# Interface edits in a minibinder against a SlmA-like domain

The target is a tetracycline repressor SlmA-like C-terminal domain-containing protein from Cyanophyceae: MVRLSWTGTPLEIAIPELIRAVIAAHAINPRLHQVLNEEIPRSERLQQMQQAEERIAGLLRAYLERWNSRIHPSNLEMTVFILGRTVESLCHSAVIEHPDFVIDSQFEQEVSNLLLSYLVGKPLLNADLKP

The starting design is an 88-residue minibinder: SEEERIREVLRKAKEKYPDKRPVLVESVSVSGKLFTLVLLENPKTGDAVVLVFDSNVEIINEIRSNNPDIMKIAFFALIKRLLLLRRR

Predicted complex (target, then binder):
Amino acid sequence: MVRLSWTGTPLEIAIPELIRAVIAAHAINPRLHQVLNEEIPRSERLQQMQQAEERIAGLLRAYLERWNSRIHPSNLEMTVFILGRTVESLCHSAVIEHPDFVIDSQFEQEVSNLLLSYLVGKPLLNADLKP
Amino acid sequence: SEEERIREVLRKAKEKYPDKRPVLVESVSVSGKLFTLVLLENPKTGDAVVLVFDSNVEIINEIRSNNPDIMKIAFFALIKRLLLLRRR
């Protein structure tokens, strides 16, 4: 069986689907918010966190490489970092500060538009010195 | 045992989604509670589900998509979120 690959999916479809999936991951059952507060050994937690981050970055990188001709940012490593951190930060903060946003399709749309604008929109500032 | 728990997790996952197979399984320990995540994919259609099991092997959340690579990102994003659940 050939696995379906999102790298063949255009940006305007893949980005909203990604945002929906990540929002859903953050909108998990409120019972998870009642997890008992006990410190996890820092070194074990850090390793598992780093492994998860590396796997996410690899998947994002593979996608952005496939669509490199459509996206404006030229530094792929930096783009992957910005993309992942922006989505994670917005979803994490929304769960804490505005849980109503997490279930609002408008929030999903706004985050999707933010990322699409970043990826395919013309920059308003010149990252290099003037030509 | 961890082996017995994982077998029960996979048995329940197969019961709920017999058309899918597990492609990723990871456990996360948070504040002494154990969660197990399973990514299931239909190998023919690419339909994907992430299931979250608590320490009693009960499904407490699921996430669906028809894009399995996006679901891998969601799987690892959920692991990161669970690892951040701690006393402030």
């Amino acid at each position: 069986m050939v696995r379906l690959s999102w790298t063949g999916t255009p940006l305007e479809i893949a980005i909203p689907e990604l945002i929906r999936a990540v929002i859903a991951a953050h909108a998990i059952n409120p019972r998870l918010h009642q997890v008992l507060n006990e410190e996890i050994p820092r070194s074990e937690r850090l390793q598992q966190m780093q492994q998860a981050e590396e796997r996410i970055a690899g998947l994002l990188r593979a996608y952005l490489e496939r669509w490199n001709s459509r996206i404006h940012p030229s530094n792929l490593e930096m783009t992957v970092f910005i993309l992942g951190r922006t989505v994670e930060s917005l979803c994490h903060s929304a769960v804490i500060e505005h849980p109503d946003f997490v279930i609002d399709s408008q929030f999903e749309q706004e985050v999707s538009n933010l990322l699409l604008s970043y990826l395919v929109g013309k920059p308003l500032l010149n990252a290099d010195l003037k030509p | 045992s961890e082996e017995e728990r994982i077998r029960e997790v996979l048995r329940k996952a197969k019961e709920k989604y017999p058309d899918k197979r597990p492609v990723l399984v990871e456990s996360v320990s948070v504040s002494g509670k154990l969660f197990t995540l399973v990514l299931l994919e239909n190998p023919k259609t690419g339909d994907a589900v992430v299931l979250v099991f608590d320490s009693n092997v009960e499904i407490i959340n699921e996430i669906r998509s028809n894009n399995p690579d996006i679901m891998k990102i969601a799987f690892f994003a959920l692991i990161k979120r669970l690892l951040l659940l701690r006393r402030r």

The site is mostly helical. The binder's second helix runs from a hydrophobic patch around target Trp6 and Leu18 toward target Met49, passing the charged Glu53 and Arg55. Binder strands flank this helix, meeting target Gln48 on one side and target Ala24, Ile28 and Leu32 on the other.

All structures and binding outcomes here are computed, not measured. Each round edits the best design so far, called the reference.

## The flanking strands and central helix

Round 1 makes S29P, and the design is predicted to bind better. In the binder's first strand, Ser29 only grazes target Ile40, whereas proline rests against target Arg45. Its ring may supply nonpolar surface while restraining the backbone. Although binder Arg81 loses its hydrogen bond to the backbone of target His26, S29P is carried forward.

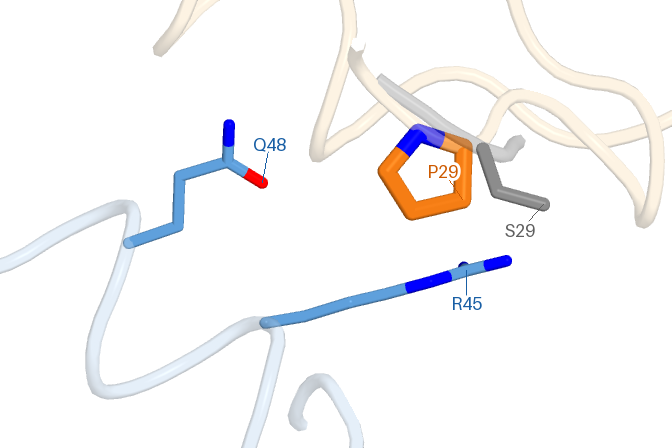
S29P beside target Arg45 and Gln48, with the old side chain gray, the new one orange and target residues blue. Only one of the repeated predictions is pictured each time, with dashes for its possible hydrogen bonds; only those that persist from model to model count as bonds in the text.

With K72V, round 2 is predicted to bind worse. Valine in the binder helix packs against target Leu59, which lysine only brushes, and binder Glu41 gains a salt bridge to target Arg3. These gains do not explain the result, though valine's low helix propensity might. The edit is dropped.

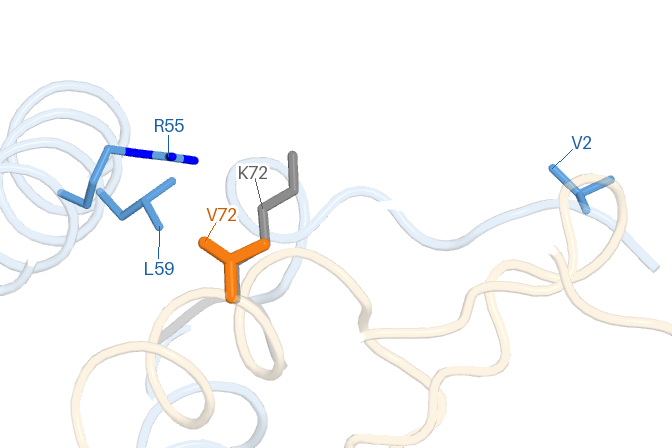
K72V near target Val2, Arg55 and Leu59.

Round 3 combines F35M and L85D and is predicted to bind worse. Methionine trades a faint contact with target Leu32 for packing on target Pro30. Aspartate gives up leucine's packing on Leu32 and only skims target Pro30 and His33. Placing a charge by this nonpolar surface is plausibly costly, but the edits are not separated, and neither is kept.

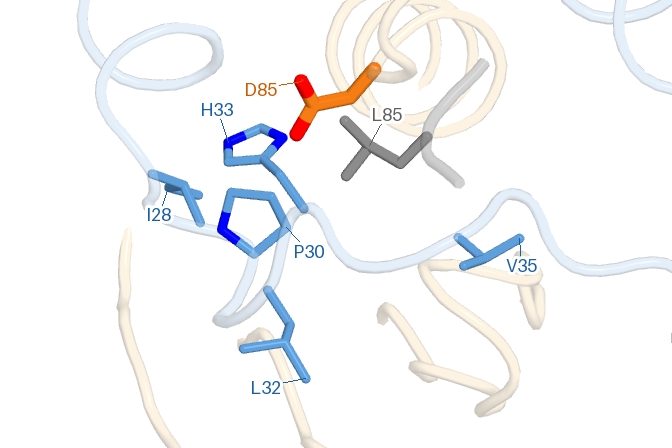
L85D near target Pro30, Leu32 and His33.

F76L and L78R, in round 4, give a design predicted to bind far worse. In the reference, binder Phe76 lies across target Ala52, Arg55 and Ile56, and binder Leu78 meets target Ala25 and Ile28. The variant cannot be placed reliably and is discarded. Shrinking one hydrophobic side chain and charging another may unseat the helix.

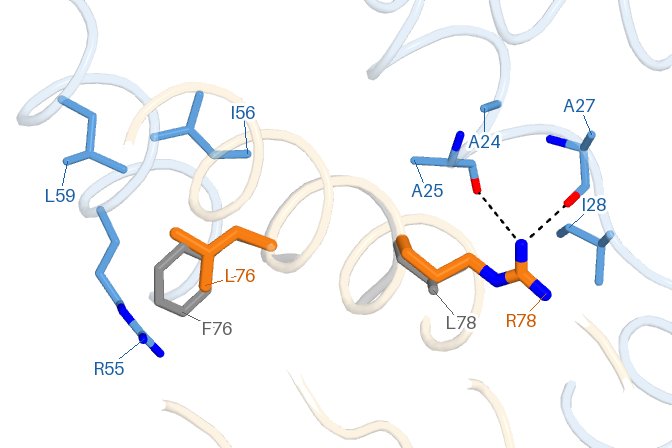
F76L and L78R with target Ala25, Ile28, Arg55 and Ile56.

Round 5, E41M with K72R, is predicted to bind about as well as the reference, which stays. Binder position 41 has no persistent target contact in either form. Arg72 lies more fully against target Leu59 than lysine does, but as with valine, the closer contact brings no evident benefit.

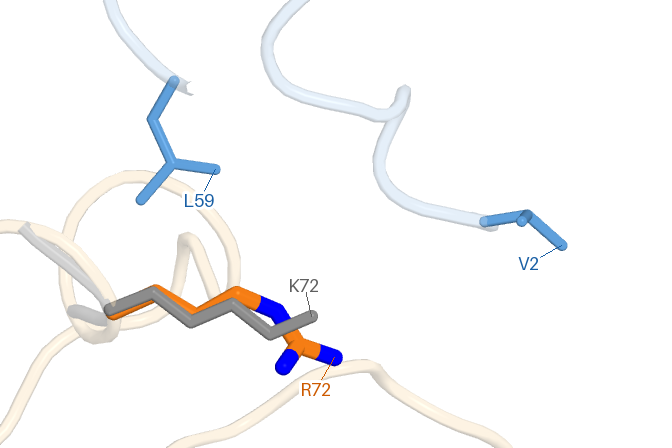
K72R near target Val2 and Leu59.

In round 6, D69T and L85F leave predicted binding essentially unchanged. Threonine still touches target Trp6 but lacks aspartate's hydrogen bond to its backbone. Phenylalanine keeps target Leu32 and extends to His33 and Leu36. The loss and gain may cancel, or both may be minor. Neither edit is retained.

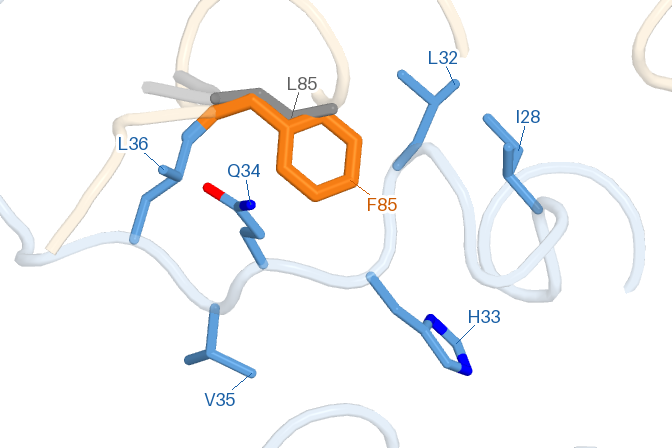
L85F with target Leu32, His33 and Leu36.

## The polar rim and hydrophobic center

Round 7 introduces N61K and N67R, and the pair is predicted to bind better. Binder Lys61 preserves the strand's contact with target Ile28 and adds a hydrogen bond to the backbone of target Ala24. In the loop before the helix, Arg67 exchanges asparagine's contact with target Trp6 for a hydrogen bond to target Thr9 and a salt bridge with target Glu17. The longer side chains seem to reach polar partners that asparagine cannot. Both enter the reference.

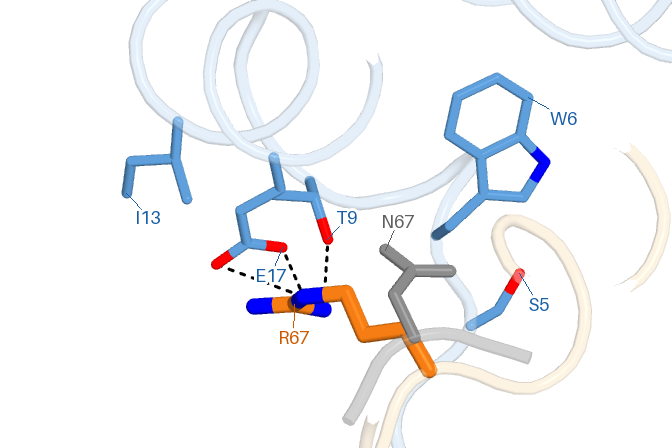
N67R among target Trp6, Thr9 and Glu17.

The round 8 variant, P29N with K80L, is predicted to bind far worse. Asn29 replaces proline's packing on target Arg45 with a backbone hydrogen bond. Leu80 still meets target Met49, Ala52 and Glu53, but cannot form lysine's salt bridges to target Glu53 and Glu88, and the binder shifts. Lost charge pairing is a likely contributor, though removing proline may also matter. The reference stands.

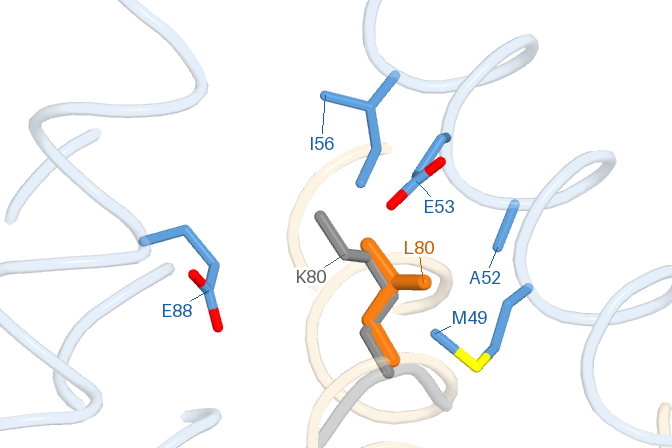
K80L with target Met49, Glu53 and Glu88.

Round 9 pairs I63T with L85F and is predicted to bind far worse. Binder Ile63 covers target Ala24 and Ala25, while the smaller, polar threonine hardly reaches Ala24. Phe85 here contacts target Leu36 and Asn37. Because L85F appears tolerated in round 6, suspicion falls on I63T, although the backgrounds differ. Both are dropped.

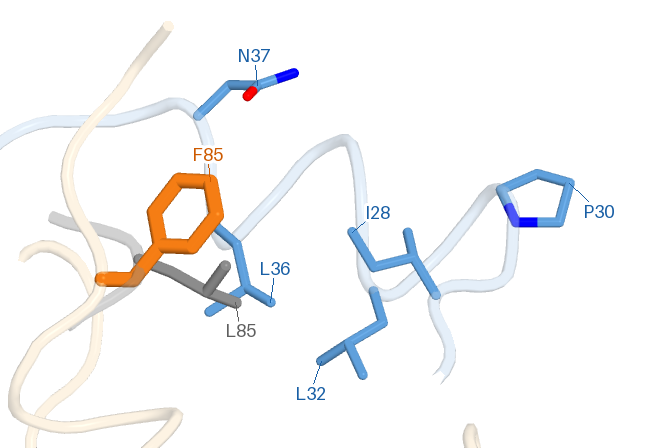
L85F near target Leu32, Leu36 and Asn37.

With G46F and F76E, the round 10 design is predicted to bind far worse and is set aside. Phe46 packs against target Arg3, which glycine scarcely meets. Glu76 keeps phenylalanine's neighbors and forms a salt bridge with target Arg55, while binder Lys80 loses its bridge to target Glu88. The new ion pair may not repay the cost of putting a carboxylate against target Ala52 and Ile56.

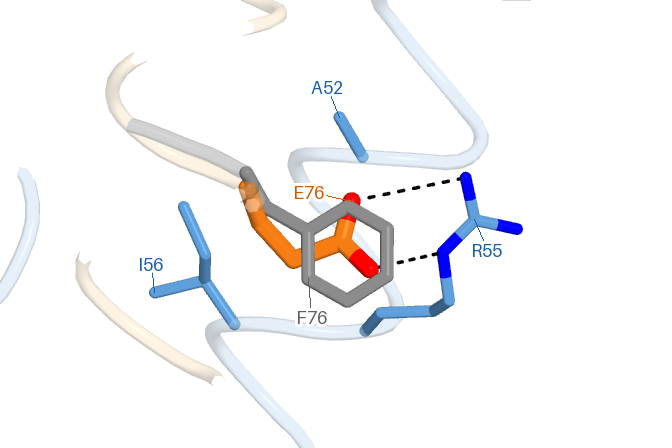
F76E against target Ala52, Arg55 and Ile56.

## The helix and the target's strand

Round 11 makes A77T and R81Y, which together are predicted to bind better. Thr77 firms up alanine's marginal contact with target Ala25. Tyr81 gives up the hydrogen bond that arginine makes to the target His26 backbone in this reference, but keeps packing on target His26 and Val95 and adds Ile28 and Leu36. An aromatic ring plausibly suits this largely nonpolar surface.

Elsewhere, binder Ser31 gains a hydrogen bond to target Gln34, and binder Leu84 gains contact with target Leu36 and a backbone hydrogen bond with target Asn37. Both edits are carried forward, their separate shares unknown.

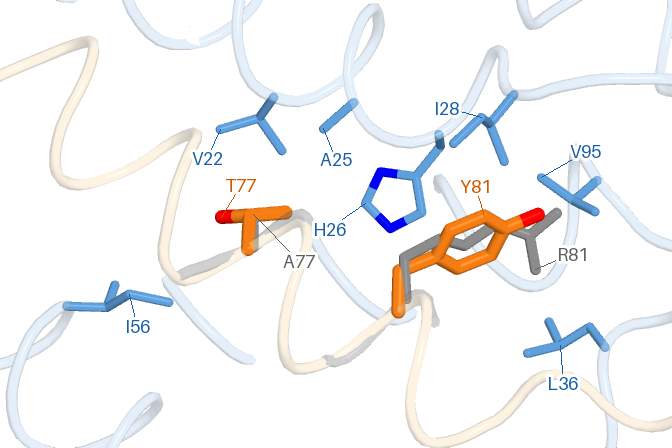
R81Y and A77T with target Ala25, His26, Ile28, Leu36 and Val95.

In round 12, F76Y with R86G is predicted to bind far worse. Tyrosine has the same partners as phenylalanine. Glycine removes a possible repulsion from target Arg45, but loses arginine's packing on target Asn37 and its backbone pairing with target Val35. Added flexibility may loosen the binder's last strand, though tyrosine cannot be cleared. Neither edit is kept.

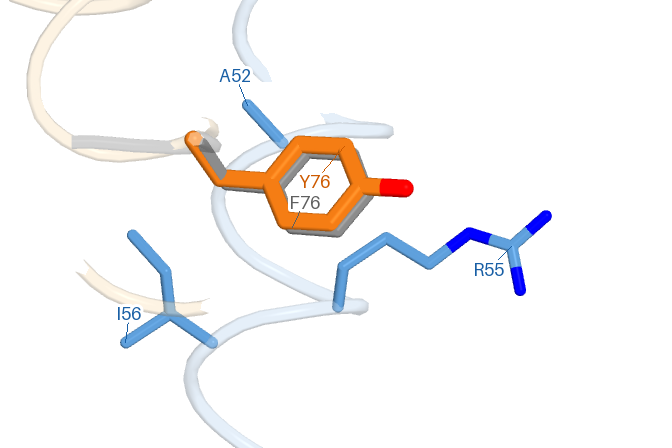
F76Y beside target Ala52, Arg55 and Ile56.

The loop edits K44E and N66K make up round 13, which is predicted to bind far worse and leaves the reference in place. Glu44 faintly touches target Met1 and Arg3, where lysine has no stable contact, and binder position 66 stays on target Leu4. These local changes explain little. Farther away, binder Ser31, Ile60 and Leu84 lose contact with target Gln34, Leu32 and Leu36, respectively.

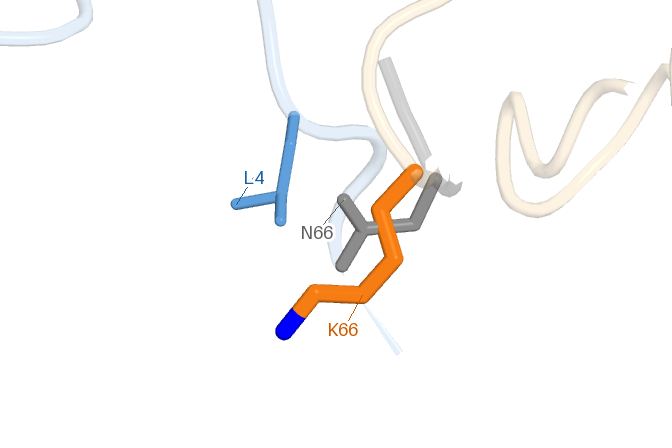
N66K next to target Leu4.

Round 14 applies I79V and L84S, and the result is predicted to bind far worse. Valine retains isoleucine's contacts with target Gln48 and Ala52. Serine loses leucine's packing on target Leu36, Pro41 and Met49, along with the backbone bond to target Asn37. It is probably too small and polar for this pocket. The pair is discarded.

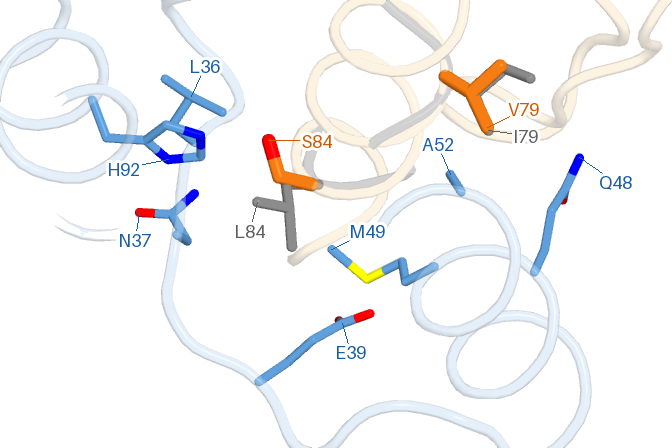
L84S and I79V with target Leu36, Asn37, Gln48, Met49 and Ala52.

## The sheet edges and helix face

For V30I and I60L, round 15, predicted binding is far worse. In the reference, binder Val30 sits on target Gln34 and binder Ile60 on target Leu32. The variant has no dependable pose, so contacts cannot explain why such conservative edits cost so much. Neither is adopted.

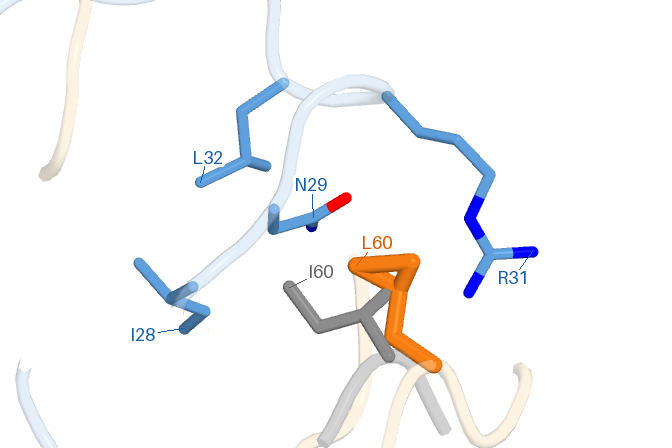
I60L near target Ile28 and Leu32, with the variant laid onto the earlier design's pose.

Round 16, I70L with L84I, is predicted to bind far worse. Leu70 keeps target Trp6, Glu17 and Leu18 and adds Ala21. Ile84 holds only target Met49, losing Leu36, Pro41 and the Asn37 backbone bond. Taken with round 14, this suggests that binder position 84 needs leucine's shape as well as its hydrophobicity, though neither round isolates it. The reference is unchanged.

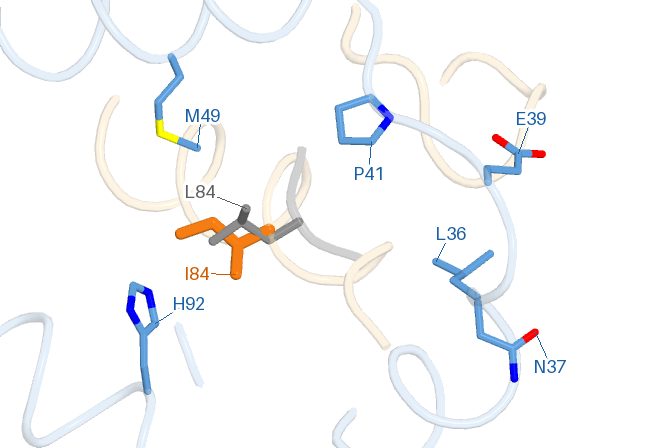
L84I among target Leu36, Asn37, Pro41 and Met49.

E26W and P29H yield a round 17 design that is predicted to bind far worse. Trp26 lies on target Gln51 in place of glutamate's hydrogen bond to target Gln48, and His29 contacts target Ile40 instead of Arg45. The larger rings may fit poorly along the binder's first strand, and both edits are dropped.

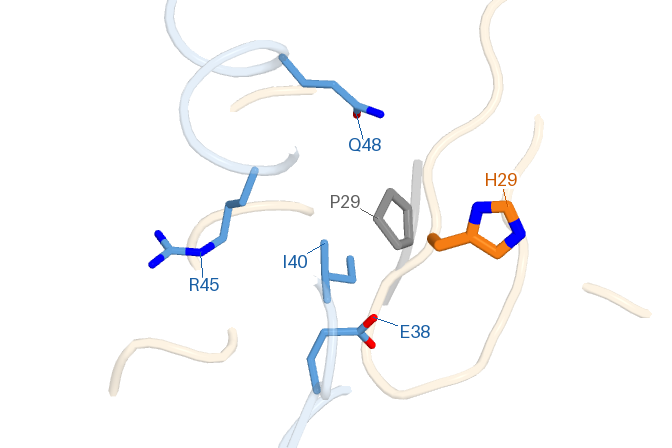
P29H near target Ile40, Arg45 and Gln48.

Round 18 couples F76Y with L82I and is predicted to bind far worse. Tyrosine again keeps phenylalanine's partners. Ile82 packs on target Leu36, where leucine only grazes target Ile28, and binder Leu84 loses its own contact with Leu36. Either that rearrangement or the tyrosine hydroxyl, shared with round 12, could be responsible. The reference stays.

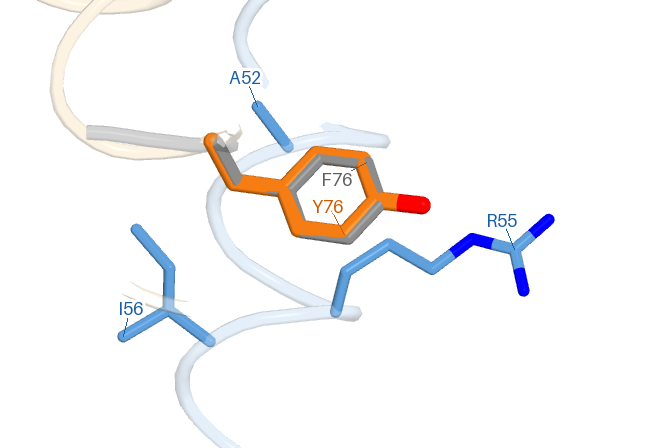
F76Y with target Ala52, Arg55 and Ile56.

K33A alone, in round 19, is predicted to bind far worse and is not kept. Binder Lys33 has no lasting target contact, and alanine just brushes target Val35, so direct contacts offer no explanation. The effect may be indirect, since binder Pro29, Ser31 and Ile73 lose their interactions with target Arg45, Gln34 and Ile56.

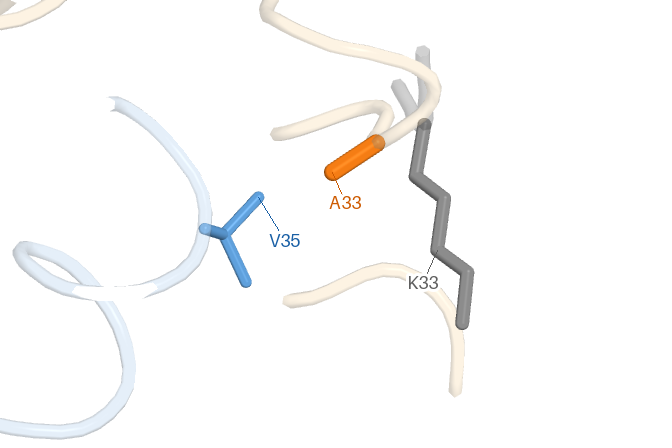
K33A near target Val35.

## The whole interface

The best design is the round 11 reference, carrying S29P, N61K, N67R, A77T and R81Y: SEEERIREVLRKAKEKYPDKRPVLVESVPVSGKLFTLVLLENPKTGDAVVLVFDSNVEIIKEIRSNRPDIMKIAFFTLIKYLLLLRRR

It is predicted to bind far better than the starting design, with a confidently modelled interface.

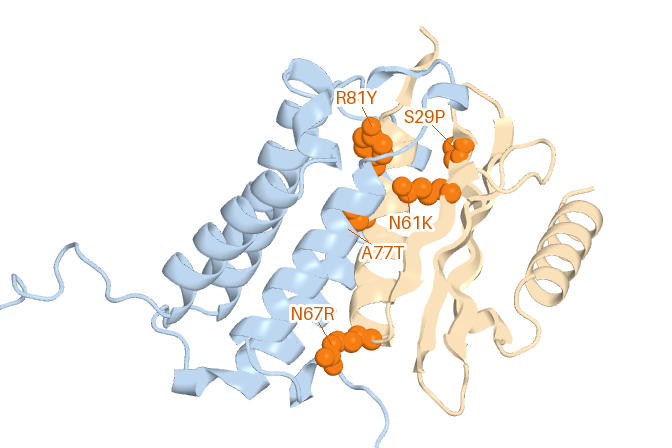
The final complex, with the target pale blue, the binder pale orange and side chains that differ from the start as orange spheres.

The predictions favor a helix with a closely fitted hydrophobic face. Binder Ile70 and Ile73 cover target Trp6 and Leu18, Phe76 lies on target Ala52 and Ile56, and Leu84 sits among target Leu36, Pro41 and Met49. Thr77 and aromatic Tyr81 are favored as a pair near target Ala25 and His26. In the strands, Pro29 suits target Arg45, and nonpolar Ile63 covers target Ala24 and Ala25.

Around this core, the favored design has long basic side chains with specific partners: Arg67 for target Glu17, Lys80 for target Glu53 and Glu88, and Lys61 for the target backbone at Ala24 and Ala27. It also hydrogen bonds to target Gln34 and Gln48, and pairs its C-terminal backbone with target His33 through Asn37.

The predictions disfavor charged or smaller polar residues at the hydrophobic positions, replacements for binder Phe76 or Leu84, and glycine in the pairing strand, although these lessons rest on paired edits. Single edits argue against valine at binder position 72 and alanine at 33. An added contact alone does not ensure better predicted binding.